A nanobody against a LuxR family regulator

The surface our nanobody covered was a mostly helical patch near the C-terminus of a LuxR family transcriptional regulator from Bacteroidota, where hydrophobic side chains lay among charged and polar ones. All the structures and outcomes here were predicted by computation, and none was verified by experiment.

Here was the target: MIKVHIADDHKMLVEGLRLAINESEVAEVSDVSFSLNECRKMLTQALPDVLLLDISMPDGNGIEFCSEIHESYPGVKILILTSHDEYTMVNRAMSAGASGYILKNALSEEVIKGIETVLSGEIFLSHQIDLLVKKCTGDTVWLTVREQELLCHIVNGLTNQEIAEQMYLSVETIKTYRKNLIQKLGARNSMDLVRIAIQDKWI

And here was the starting nanobody: QLQLVESGGGLVQAGGSLRLSCTASGSTYYMGWFRQGPGKEREFVAYIIVSDGSTYYADSVKGRFTISRDNAKNTLYLQMNSLKSEDTAVYYCAAAASEDDDDYHVWGKGTRVTVSS

Numbering ran sequentially along each chain, without an antibody scheme. The binder's Phe34 lay against the target's Met191, Val194, Arg195 and Ile198, and its Trp107 also covered Val194 and Ile198. Binder residues Tyr30, Tyr47 and His105 gathered around Met191, while binder Asp102 formed a salt bridge with target Lys175. A script chose the mutations and applied them to the running best, initially this design.

Round one was Y47D, and with it in place the binder was predicted to fall far short of the running best. The tyrosine had rested against target Met191, Asp192 and Arg195 and hydrogen-bonded to Asp192. The variant could not be placed reliably, plausibly because it lost the ring and brought a negative charge near Asp192.

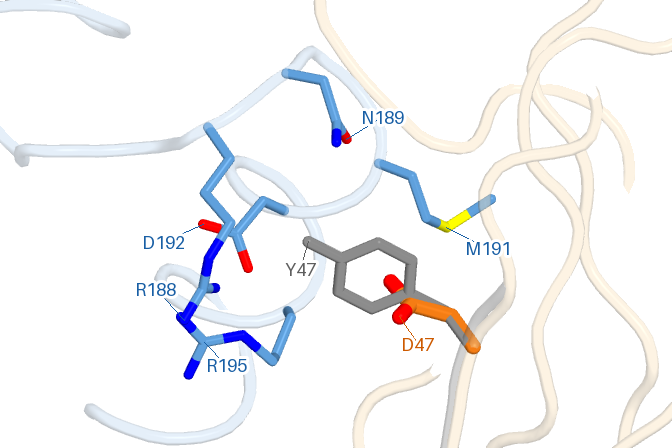
Y47D near target Met191, Asp192 and Arg195, overlaid on the earlier pose, with the old side chain gray, the new one orange and target residues blue. Throughout, dashed lines are the polar contacts of just the one model drawn; the text counts only contacts that most of the models share.

Round two tried H105D, and modelled engagement dropped sharply. The histidine had hydrogen-bonded to the backbone of target Ser190 and Met191 and touched Val194. No dependable pose emerged with aspartate, whose charge would probably be costly to bury there.

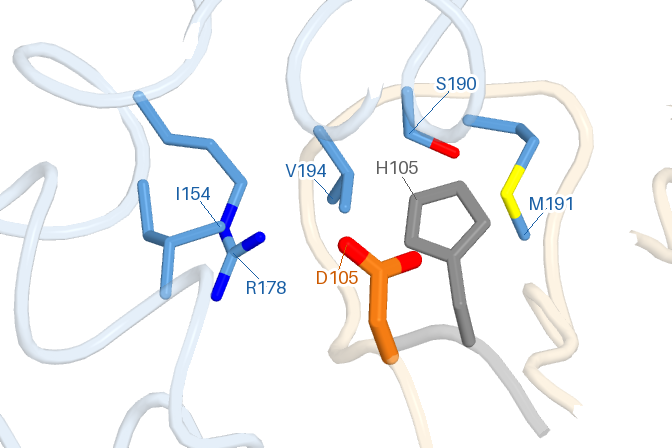
H105D beside target Ser190, Met191 and Val194.

After Y47A, in round three, predicted affinity was greatly reduced, and the pose was again uncertain. Alanine added no charge, so losing the tyrosine's packing and hydrogen bond seemed damaging enough.

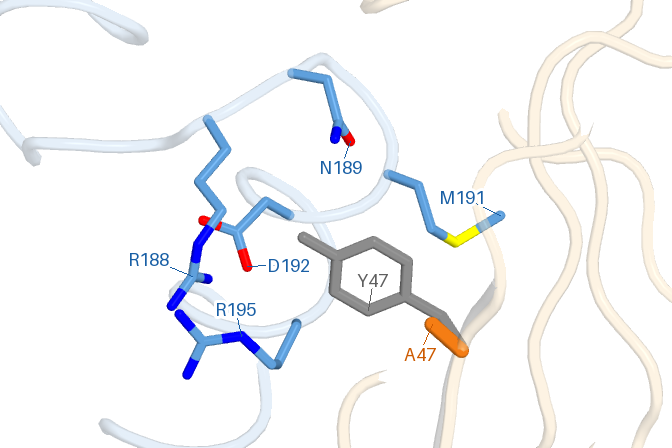
Y47A overlaid near target Met191, Asp192 and Arg195.

With H105R, in round four, the binder was predicted to do far worse than the running best. No trustworthy arrangement replaced the histidine's contacts. Both charges had now fared badly, suggesting that the space by target Met191 and Val194 disfavored charged groups.

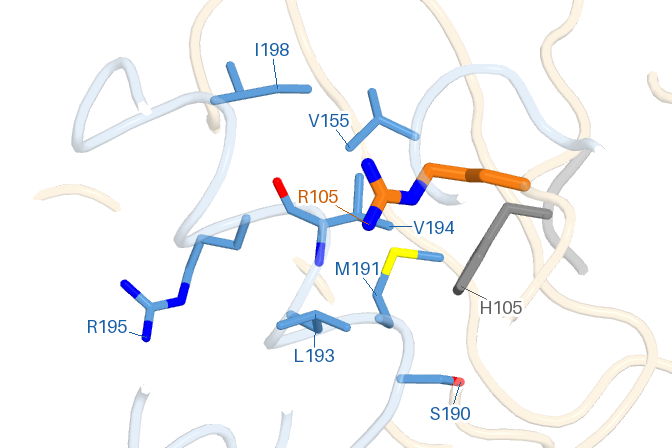
H105R overlaid near target Ser190, Met191 and Val194.

Round five brought Y47R, and computed engagement fell steeply, leaving no clear pose. Arginine could in principle pair with target Asp192, but it apparently could not replace a flat ring lying across Met191 and Arg195.

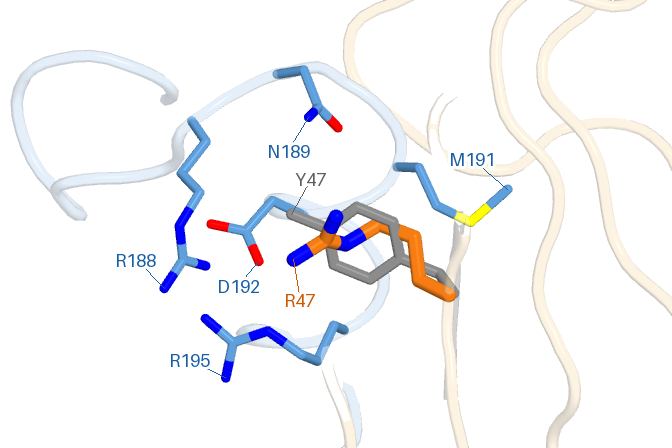
Y47R overlaid near target Met191, Asp192 and Arg195.

After A96R, in round six, expected affinity was reduced. Alanine had only grazed target Ser190 and Met191. Arginine pressed against Met191, but the binder sat differently, perhaps to accommodate the long, charged side chain.

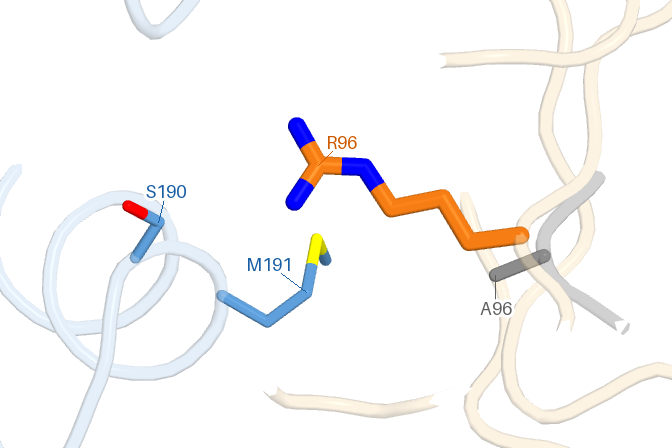
A96R beside target Ser190 and Met191, with the earlier binder overlaid on the new pose.

With I49T/A96L/H105D, in round seven, the binder was predicted to trail the running best badly, and its placement was unresolved. Binder Ile49 had only brushed target Asn189, and Ala96 had made similarly light contact. H105D had been damaging alone and could explain the drop, so we learned little about its companions.

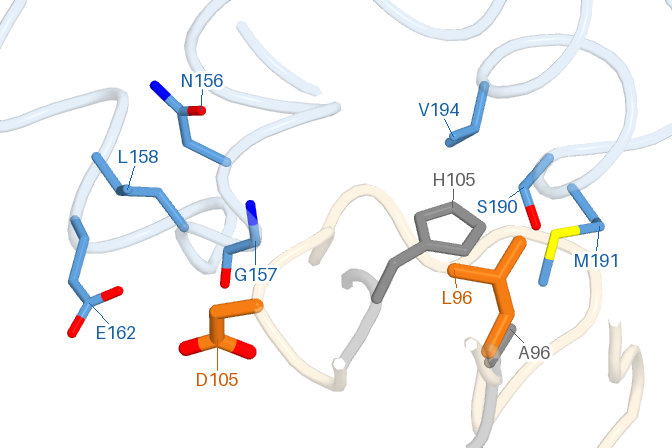
H105D and A96L overlaid near target Ser190, Met191 and Val194.

Round eight tried I49L, and modelled engagement was greatly reduced. A faint contact with target Asn189 gave way to a complex with no reliable pose. The contacts did not explain so large an effect from so conservative a swap.

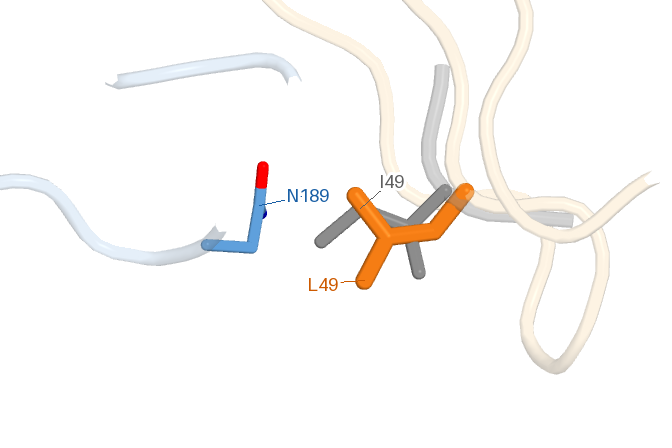
I49L beside target Asn189.

After Y30M, in round nine, predicted affinity was essentially unchanged. Methionine kept the contacts with target Asn189 and Met191 and added Ser190. Elsewhere, binder Asp102 gained contact with target Asn160, while binder His105 lost its hold on Met191. These shifts may have cancelled, and the mutation was not kept.

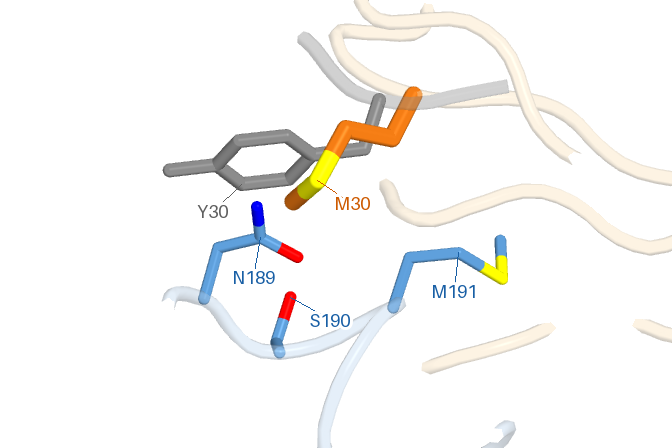
Y30M beside target Asn189, Ser190 and Met191.

With Y104V, in round ten, the binder was predicted to roughly match the running best. Tyrosine had touched target Thr159; valine also reached Gly157 and Leu158, and binder Phe44 picked up target Gln199. The extra contact brought no clear benefit, so the starting design remained the running best.

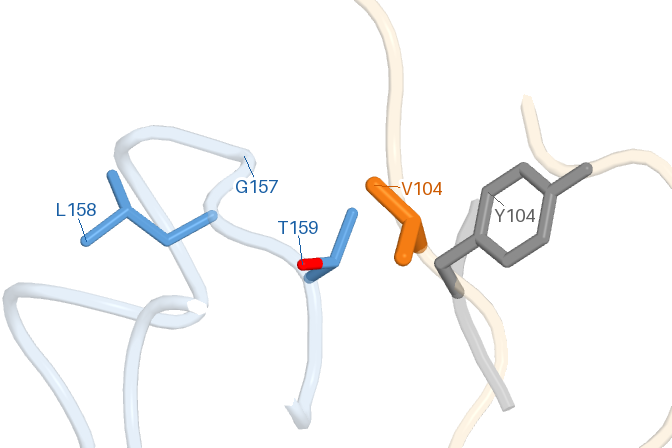
Y104V beside target Gly157, Leu158 and Thr159.

Round eleven brought H105V, and computed engagement improved. Valine gave up the histidine's hydrogen bonds and packing at target Ser190 and Met191, retaining Val194. A nonpolar side chain probably suited this hydrophobic spot, being cheaper to remove from water. This became the running best.

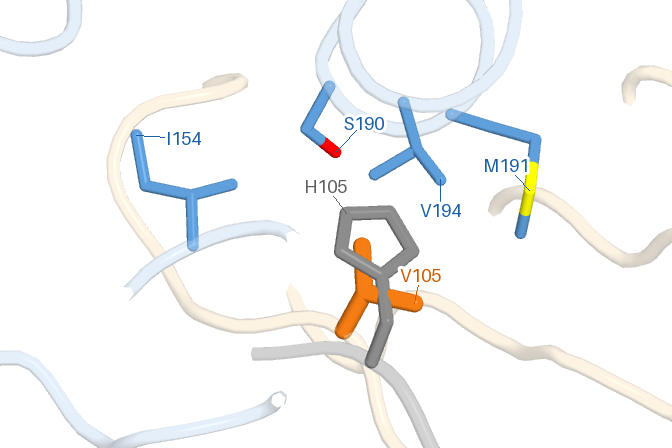
H105V beside target Ser190, Met191 and Val194.

After Y47W/D103W/V105S, in round twelve, expected affinity was far lower, with no credible pose. The mutations replaced the tyrosine bonded to target Asp192, an aspartate with a backbone hydrogen bond to target Arg178, and the valine against target Val194. Any of them could have contributed.

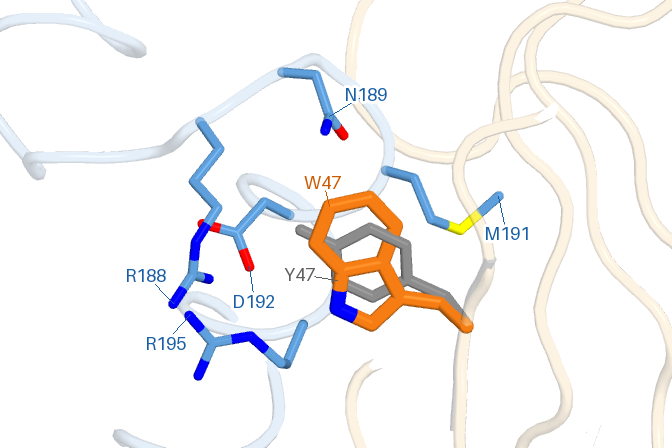
Y47W overlaid near target Met191, Asp192 and Arg195.

With Y47E/A96N/D103Y, in round thirteen, the binder was predicted to fall far below the running best. Glutamate formed a salt bridge with target Arg188, but lost the tyrosine's contacts and sat near the like charge of Asp192. Binder Asn96 only skimmed target Met191, and binder Tyr103 lacked the earlier backbone hydrogen bond to target Arg178. Previous rounds made losing Tyr47 a likely cause, though it was not isolated here.

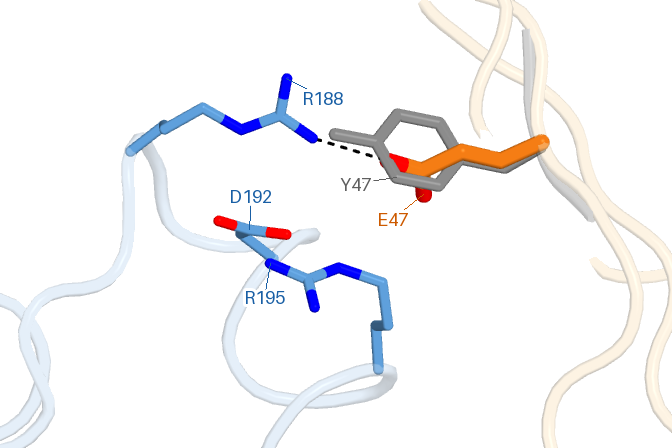
Y47E near target Arg188, Asp192 and Arg195, with the earlier binder overlaid on the new pose.

Round fourteen tried A96M, and modelled engagement improved. Methionine settled against target Ser190 and Met191, which alanine had scarcely reached. Binder Asp100 and Asp101 gained backbone hydrogen bonds to Ser190, although binder Ala94 lost contact with Met191. A flexible side chain seemed to fill the gap without the burden of arginine's charge. A96M joined H105V in the running best.

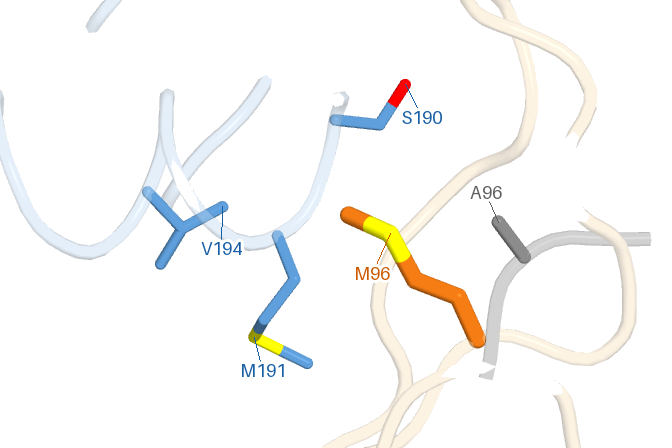
A96M beside target Ser190, Met191 and Val194.

After V50I, in round fifteen, predicted affinity was greatly reduced. Neither side chain touched the target consistently, so the effect was presumably indirect. Binder Tyr56 gained a hydrogen bond to target Arg188, but binder Asp100, Asp101 and Val105 lost contacts with target Ser190, Ile182 and Val194, respectively.

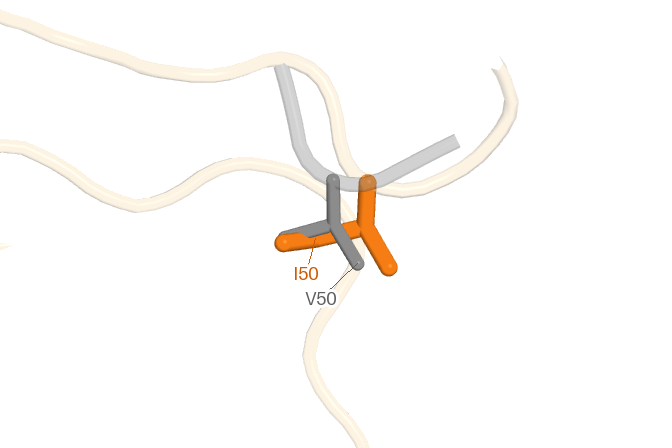
V50I, with no target residue close enough to be drawn.

With V105I, in round sixteen, the binder was predicted to perform about as well as the running best. Isoleucine reached target Met191 as well as Val194, while binder Asp102 lost its packing against target Lys175, perhaps an even trade. Valine stayed.

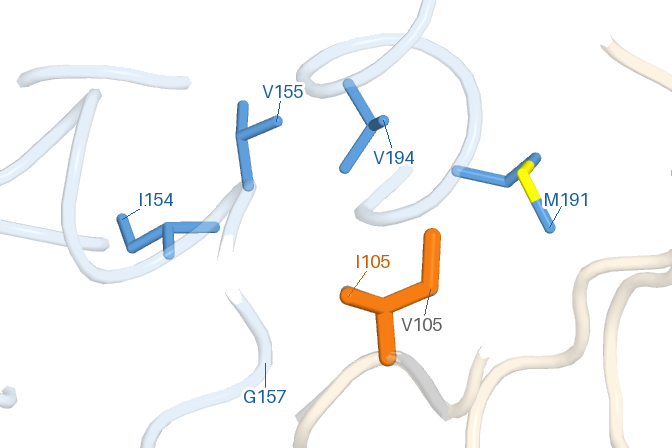
V105I beside target Met191 and Val194.

Round seventeen combined S54R/Y104R/V105I, and computed engagement improved. Binder Arg54, like the serine before it, made no lasting target contact. Binder Arg104 kept target Thr159 and added packing and a hydrogen bond at the backbone of Gly157, a natural partner for arginine's donor groups. Binder Ile105 again spanned target Met191 and Val194. Binder Asp101 gained a backbone hydrogen bond to target Arg178 as Asp100 lost its own to Ser190. Since V105I alone had been neutral, the gain probably involved one or both arginines, but no single mutation could be credited. All three were carried forward.

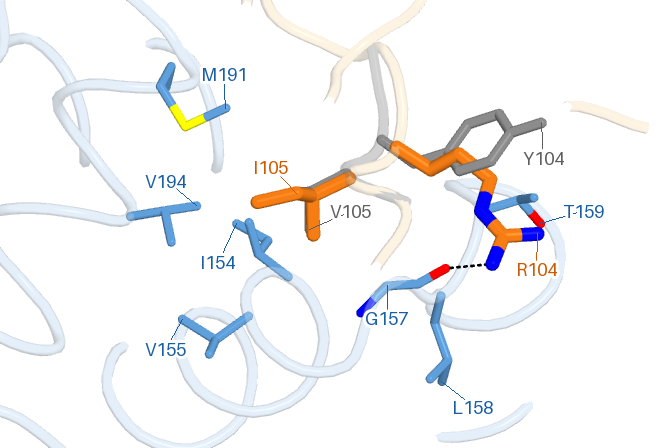
V105I and Y104R near target Gly157, Thr159, Met191 and Val194.

After M96F/R104S/I105N, in round eighteen, expected affinity was much lower. Phenylalanine kept target Ser190 and Met191 and added Val194, while serine kept target Thr159 but lost Gly157. Asparagine hydrogen-bonded to the backbone of target Val155 and still touched Val194, but lost Met191. Crowding, the lost loop contact or a buried polar group might each have been responsible, and the mutations were dropped.

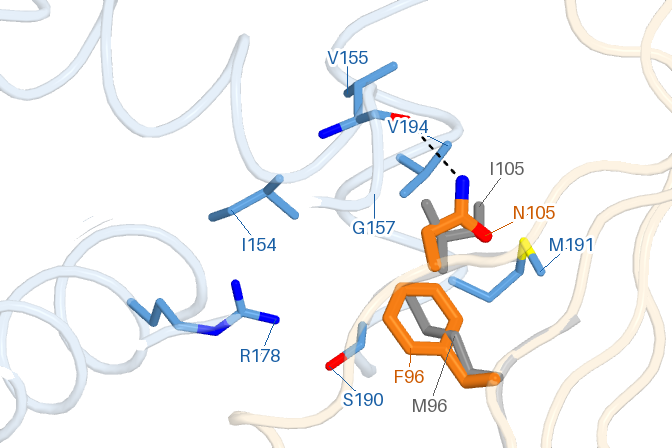
I105N and M96F near target Val155, Ser190, Met191 and Val194, with the earlier binder overlaid on the new pose.

The best design overall therefore came from round seventeen. It carried S54R/A96M/Y104R/H105I and was predicted to bind far better than the start, with a confidently modelled interface.

Its sequence was: QLQLVESGGGLVQAGGSLRLSCTASGSTYYMGWFRQGPGKEREFVAYIIVSDGRTYYADSVKGRFTISRDNAKNTLYLQMNSLKSEDTAVYYCAAMASEDDDDRIVWGKGTRVTVSS

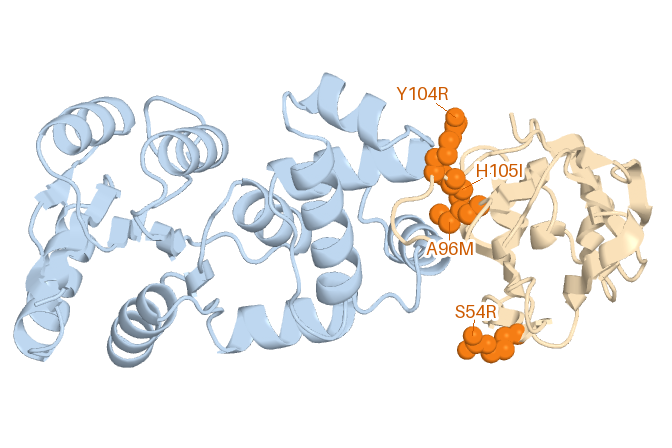
The whole final complex, with the target pale blue, the binder pale orange and the side chains of S54R/A96M/Y104R/H105I as orange spheres.

So what did this target want? The predictions favored nonpolar cover over its Met191, Val194 and Ile198. On the binder, that meant Phe34 and Trp107, which were never varied, together with a flexible methionine at 96 and valine or isoleucine at 105. They favored keeping binder Tyr47, whose ring lay across target Met191 and Arg195 while it hydrogen-bonded to Asn189 and Asp192. At the polar rim, binder Asp101 to Asp103 made backbone hydrogen bonds, and position 104 accepted tyrosine, valine or arginine, with arginine in the best design.

The predictions argued against replacing binder Tyr47, against charge at 105 and against arginine at 96. They also favored leaving binder Ile49 and Val50 alone, since even conservative swaps there were costly despite little or no contact with the target.